Nanobody designs against a Staphylococcus phage protein

Target, the phage protein: MSNQDLFDELEKKSYKLEDIFTKEEIKKYKAEDQLRAGKTQYVETGKDTATLYLSSAYTKTIAALGAGAISVISALTGGLVGAGVGGFLGSIAASNIDTSKGIYIKLKTKKNAAGEYVLTGEKWGYQ

Starting nanobody (both chains numbered sequentially, with no antibody scheme): DVQLVESGGGLVQPGGSLRLSCAASESISGNGAMAWYRQGPGEQRELVAVIFSYGPTNYADSVKGRFTISRDNAKNMVYLLMSNLRPEDTAVYYCNRFLGDPWGQGTQVTVSS

Predicted structure:
Amino acid sequence: MSNQDLFDELEKKSYKLEDIFTKEEIKKYKAEDQLRAGKTQYVETGKDTATLYLSSAYTKTIAALGAGAISVISALTGGLVGAGVGGFLGSIAASNIDTSKGIYIKLKTKKNAAGEYVLTGEKWGYQ
Amino acid sequence: DVQLVESGGGLVQPGGSLRLSCAASESISGNGAMAWYRQGPGEQRELVAVIFSYGPTNYADSVKGRFTISRDNAKNMVYLLMSNLRPEDTAVYYCNRFLGDPWGQGTQVTVSS
């Protein structure tokens, strides 16, 4: 889930990248994708827990779109990071976040009403 | 960095079956969720299936009931059993860690009469 994947999804949803990022930031984030150790990762931490690490490109997107970032992140995660995280992302966006930093989100796997496994947010912090 | 090599793709008739394999160069088995993605002609890459290291699975709606993801942690293998294949399943299939980067070459699946 690269910074370019984020840019492509934002443009697919008719967002303008220049409304969220400077030209220099876009260049920086594309160059960041050339690093082998990606800034965005999903890491299982226990039986039904995991940490989602998000690059600062995602932090800027959450700050710009607020809870609206959930549609973008849901599309990029195949719906697994969906409605159970949406209000949580809105809370993050309202928290005067430092968008120069990536974040982490602590997630828990839960069954939804249809019996499907989905992810829900528990807490967040800076990387 | 773990390298992932996809195999098992090919040409198959509608209604047919294939099993895709994903071999990892190092220990992905203990470290997290694994996934299959696909990219059709002119389309963005999409998530097809996820398997969490502790067993639970999740599938895209378009493949539910037809595809089964599995893993063999001892062999560092991930599989995708595809049944009742349709022409719209034609794509390059990629294995990766869930939300992982970078991508391998993938394996082409073509469903055609």

All structures here, and every call on whether a swap helped, hurt or left binding alone, came from computation rather than measurement.

1. Binding after Y54->L + D101->G was predicted to be far weaker. In CDR2, Y54 had rested against target E44, K47, D48 and T109 and hydrogen-bonded to T109, whereas leucine kept only K47. In CDR3, glycine gave up D101's hydrogen bonds to the backbone of target M1 and S2. These losses probably outweighed the new contacts binder F52 made with target E44 and Y117. The starting design remained the incumbent.

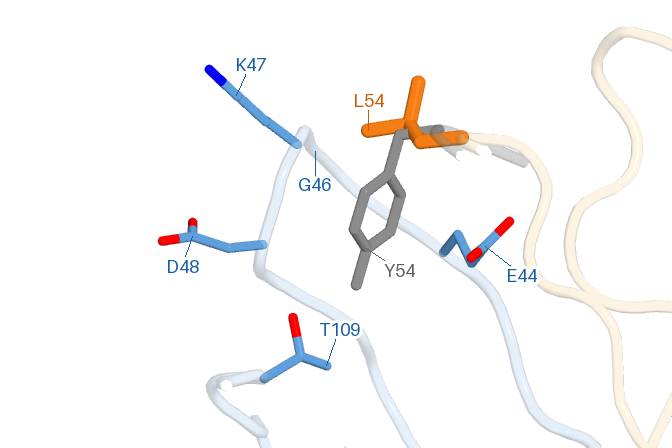
Y54->L beside target E44, K47, D48 and T109, with the old side chain gray, the new one orange and target residues blue. These views use one predicted model apiece and draw its polar contacts as dashes; some don't hold up in repeat predictions, and the text doesn't count them.

2. With Y54->W + F98->Y, the binder's affinity was expected to rise. Tryptophan still lay against target K47, D48 and T109, and hydrogen-bonded to the K47 backbone instead of T109. In CDR3, Y98 kept phenylalanine's contacts with target Y42 and L80 while adding packing and a hydrogen bond to the backbone of T77. Both swaps offered an aromatic surface with a hydrogen-bond donor, and either may have helped. This design became the incumbent.

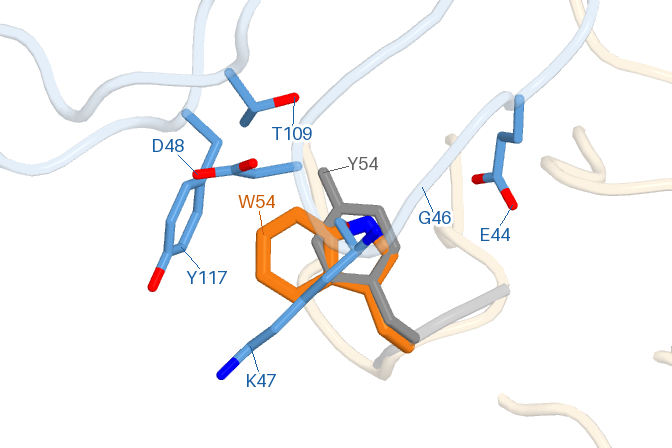
Y54->W near target K47, D48, T109 and Y117.

3. Predicted affinity following G32->S + F52->P + Y98->W turned out lower. S32 in CDR1 gained a backbone hydrogen bond to target E44, but proline lost F52's contact with target L80. W98 extended to target L119 yet dropped the hydrogen bond to T77, suggesting that extra bulk did not make up for the losses. The incumbent stayed.

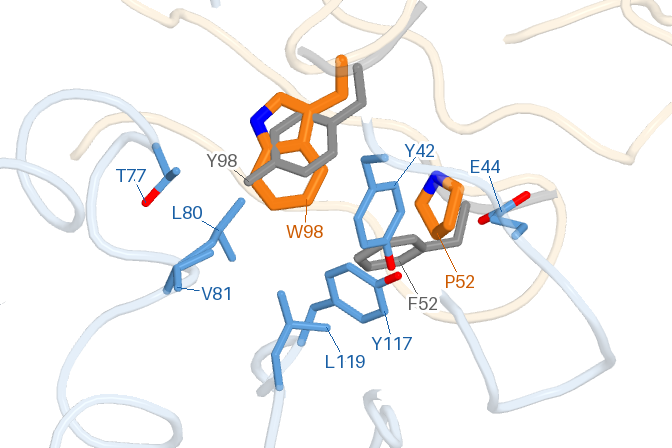
Y98->W and F52->P among target Y42, E44, T77, L80 and L119.

4. Modelled binding deteriorated after S53->K + N58->S + Y98->F, and none was kept. Each swap removed a hydrogen bond: the side-chain bond from position 53 to target E44, the bond from N58 to the backbone of target Y117, and that from Y98 to target T77. Packing largely survived, so the polar losses were the likely cause. Lysine formed no salt bridge with E44 despite its opposite charge.

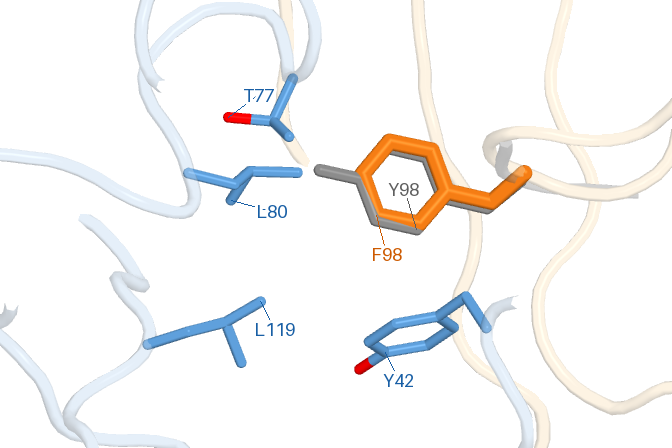
Y98->F beside target Y42, T77 and L80.

5. S53->F + W54->E + P56->A: a far worse binder in the prediction, and discarded. The variant could not be placed reliably on the target, so its contacts were unknown. Phenylalanine lacked the hydroxyl with which S53 had bonded to target E44, glutamate may have been repelled by target E44 and D48, and alanine replaced a proline that had leaned on target Y117.

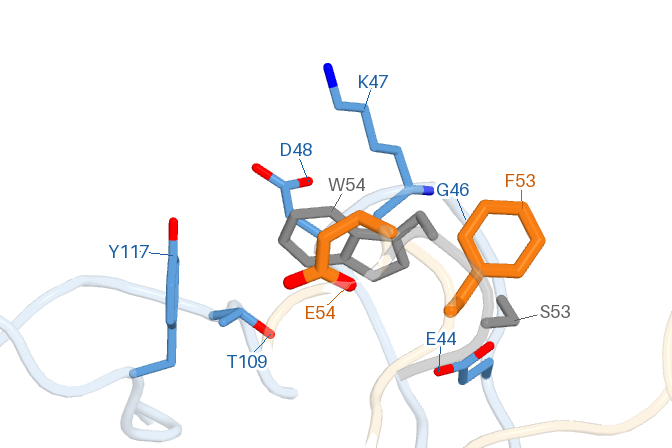
W54->E and S53->F laid onto the earlier design's pose, near target E44, K47 and D48.

6. With A33->H + F52->L + W54->N, the binder was computed to underperform the incumbent by a wide margin, and was dropped. No dependable binding mode emerged. A33 in CDR1 had sat against target Y42 and E44, where histidine may have been too large. The other swaps removed the aromatic rings that had met target L80 and the K47 loop.

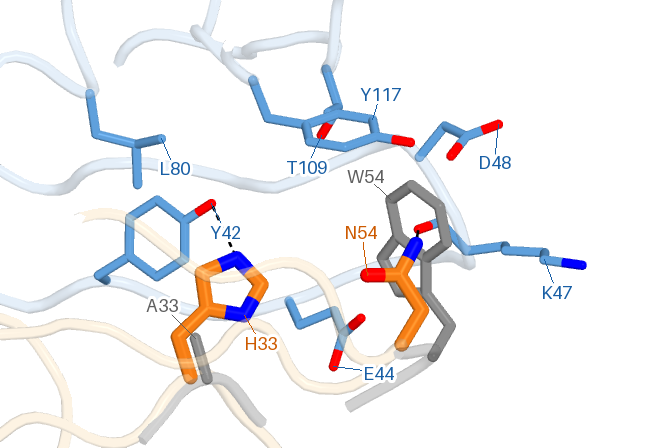
W54->N and A33->H near target Y42, E44, K47 and D48.

7. Binding after V50->N + S53->H + W54->N was predicted to be much weaker, leaving the incumbent in place. The docking was again uncertain. Plausibly, asparagine suited target L80 less than the hydrophobic V50 had, histidine could not copy serine's short link to target E44, and N54 offered too little surface to the target's K47 loop.

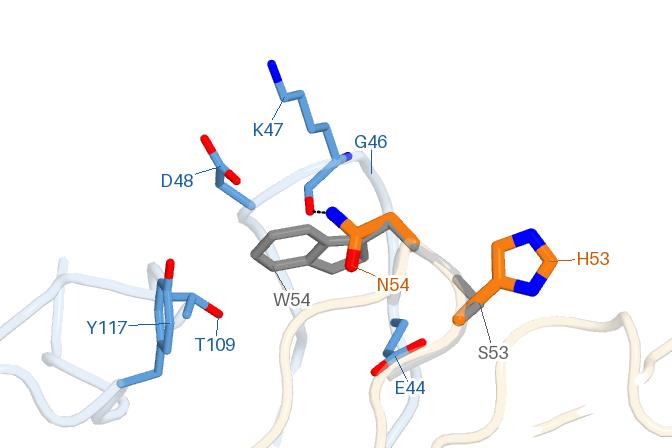
W54->N and S53->H beside target E44, K47, D48 and T109.

8. With P56->A + Y98->R, affinity was expected to fall sharply, and the pair was set aside. Alanine still contacted target Y117. Arginine kept the hydrogen bond to target T77 and contact with L80, but lost the ring's packing with Y42 and T77. Binder A33 also parted from target Y42, and binder V50 and N58 from L80. The hydrogen bond alone seemed insufficient at this largely hydrophobic patch.

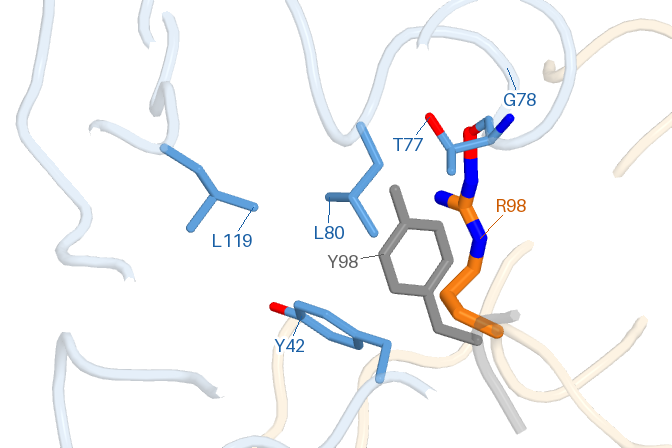
Y98->R among target Y42, T77 and L80.

9. Computed affinity following V50->G + S53->D + W54->F turned out much lower, so the incumbent held. With no trustworthy placement, the causes could only be inferred. Glycine removed the side chain that had met target L80, aspartate brought a negative charge to the position facing target E44, and phenylalanine lacked tryptophan's donor for the backbone of target K47.

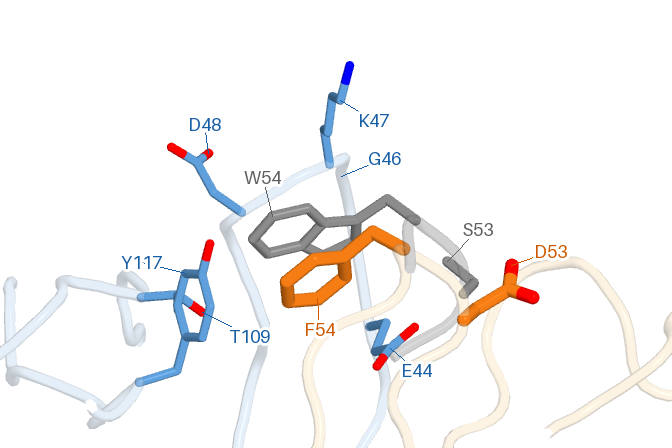
W54->F and S53->D near target E44, K47 and D48.

10. Predicted binding improved after G32->N + A33->T + D101->E. T33 preserved alanine's packing with target Y42 and E44 and its backbone bond to E44, while its hydroxyl added another bond to E44. D101 had only grazed target M1 in the incumbent, but the longer glutamate hydrogen-bonded to the M1 and S2 backbone, despite nearing the like-charged D5. N32, like glycine, hardly met the target. The added hydrogen bonds were the likeliest benefit, and all three swaps were carried forward.

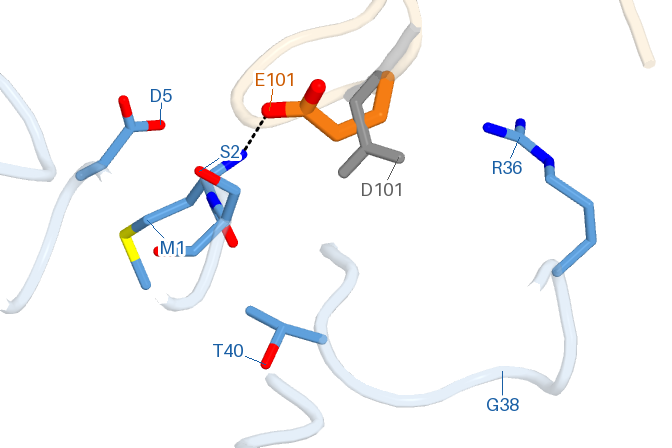
D101->E beside target M1, S2 and D5.

11. F52->R + P56->G + T57->A: a better binder in the model, and the new incumbent. Position 52 moved from target L80 to Y117, whose ring could suit arginine's flat, charged end. G56 lost most of proline's contact with Y117, and position 57 stayed peripheral. Binder W54 also gained Y117 while leaving target E44, D48 and T109. CDR2 appeared to have resettled around Y117, though the contacts did not clearly explain the gain.

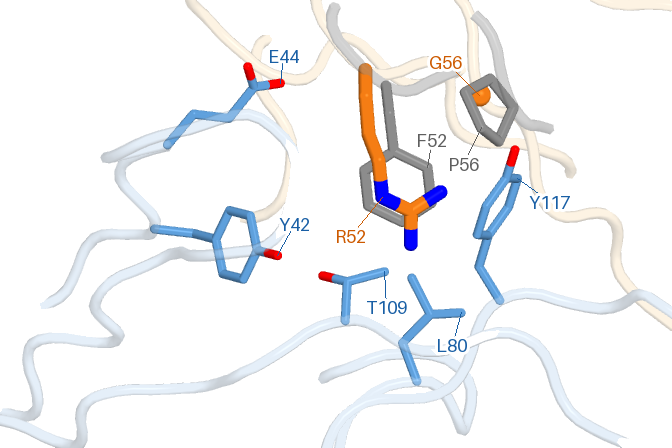
F52->R and P56->G near target L80, T109 and Y117.

12. With R52->M + N58->W + E101->I, the binder was predicted to underperform the incumbent, which was retained. Methionine lost arginine's contact with target Y117. W58 lay against target G78 and L80 but gave up the hydrogen bond to the Y117 backbone. Isoleucine removed the charge near target D5, where E101's hydrogen bonds had already lapsed, and binder Y98 lost its packing with target T77. The looser hold on Y117 may have mattered most.

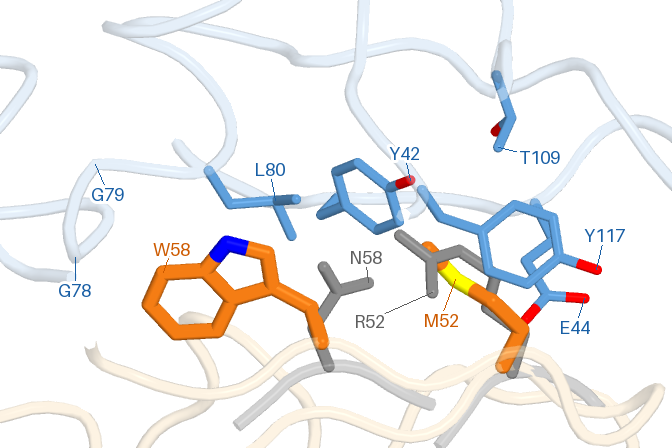
N58->W and R52->M among target G78, L80 and Y117.

13. Binding after T33->A + R52->F + Y98->F was modelled as weaker, and these returns to starting residues were rejected. F52 contacted both target L80 and Y117, but A33 and F98 lacked the hydroxyls that had bonded to target E44 and T77. As in design 4, retained packing apparently did not offset lost hydrogen bonds.

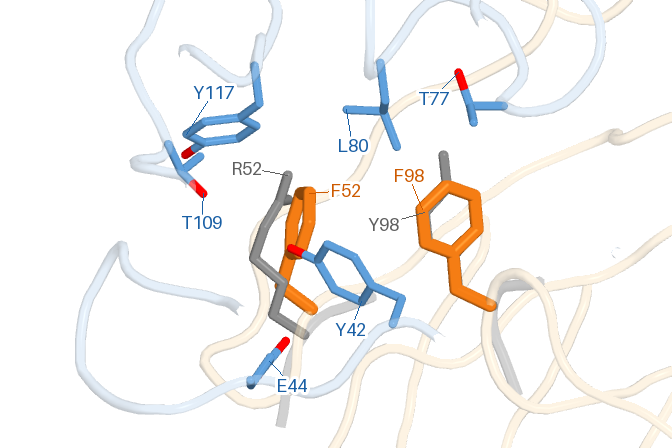
Y98->F and R52->F near target Y42, T77, L80 and Y117.

14. With S53->L + G100->S, affinity was expected to fall, and neither swap was adopted. Leucine kept the backbone hydrogen bond to target E44 but lost the side-chain one. Position 100 in CDR3 only brushed target M1 either way, which pointed to the missing S53 hydroxyl as the probable cause.

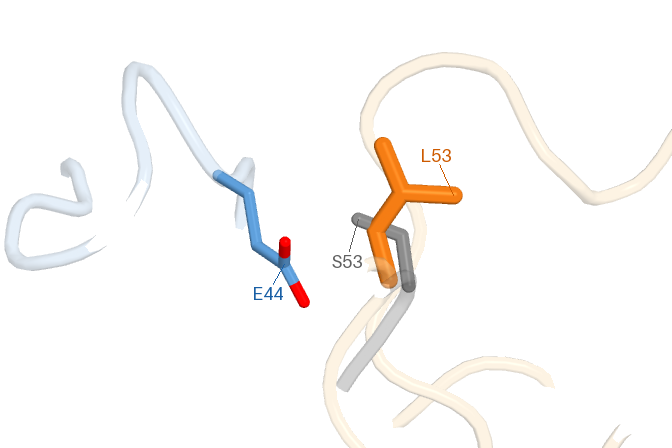
S53->L beside target E44.

15. Predicted affinity following N32->D + G56->Q + L99->D turned out far lower, with no reliable docking, and the incumbent stood. L99 in CDR3 had nestled against target M1, Y42 and T77 and formed a backbone hydrogen bond with M1. Aspartate would be costly to bury there, and D32 may have been repelled by target E44. Position 56 had made little contact.

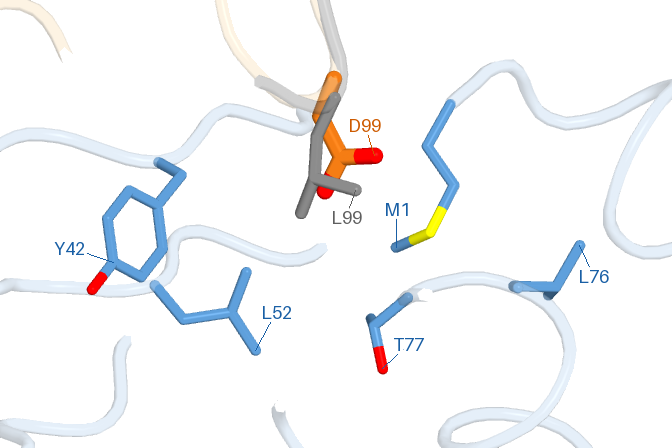
L99->D laid onto the earlier design's pose, near target M1, Y42 and T77.

16. Computed binding deteriorated greatly after T33->N + R52->N, and the pair was not kept. The complex was too uncertain to read new contacts. Asparagine may have fitted poorly where threonine met target Y42 and E44, and at position 52 it may have been too short to reach target Y117.

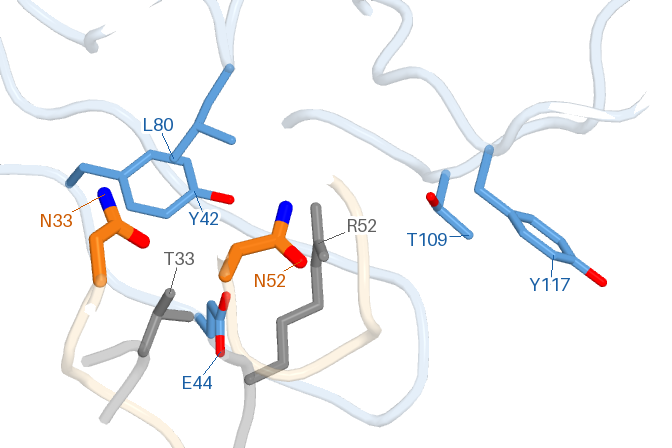
T33->N and R52->N near target Y42, E44 and Y117.

The best overall was design 11, predicted to bind far better than the start, with a confidently modelled interface. It carried G32->N + A33->T + F52->R + Y54->W + P56->G + T57->A + F98->Y + D101->E.

Final sequence: DVQLVESGGGLVQPGGSLRLSCAASESISGNNTMAWYRQGPGEQRELVAVIRSWGGANYADSVKGRFTISRDNAKNMVYLLMSNLRPEDTAVYYCNRYLGEPWGQGTQVTVSS

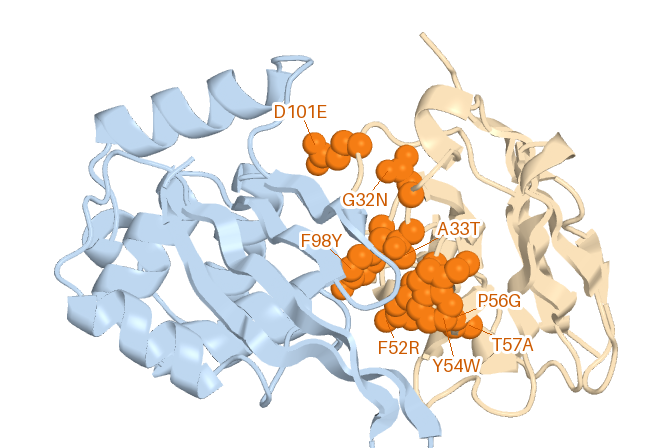
The final complex, with the target pale blue, the binder pale orange and side chains differing from the start as orange spheres.

The predictions favored small hydroxyl side chains, binder T33 and S53, at target E44. They favored hydrophobic cover for target M1, Y42, T77 and L80, shared among binder V50, Y98 and L99, with Y98 also hydrogen-bonding to the T77 backbone. Position 54 did best with a large aromatic donor, tryptophan, against the target's K47 loop. Target Y117 was held by binder R52, W54 and the hydrogen bond from N58. In the framework, Q44, L47 and K64 met target K12, G78 and E116 respectively, but were never varied.

Because swaps always came in groups, these preferences remained inferences. The predictions argued against replacing S53, going larger than threonine at 33, putting small or non-aromatic residues at 54, losing either the ring or the hydroxyl at 98, and placing a charge at 99 or acidic residues directly against target E44.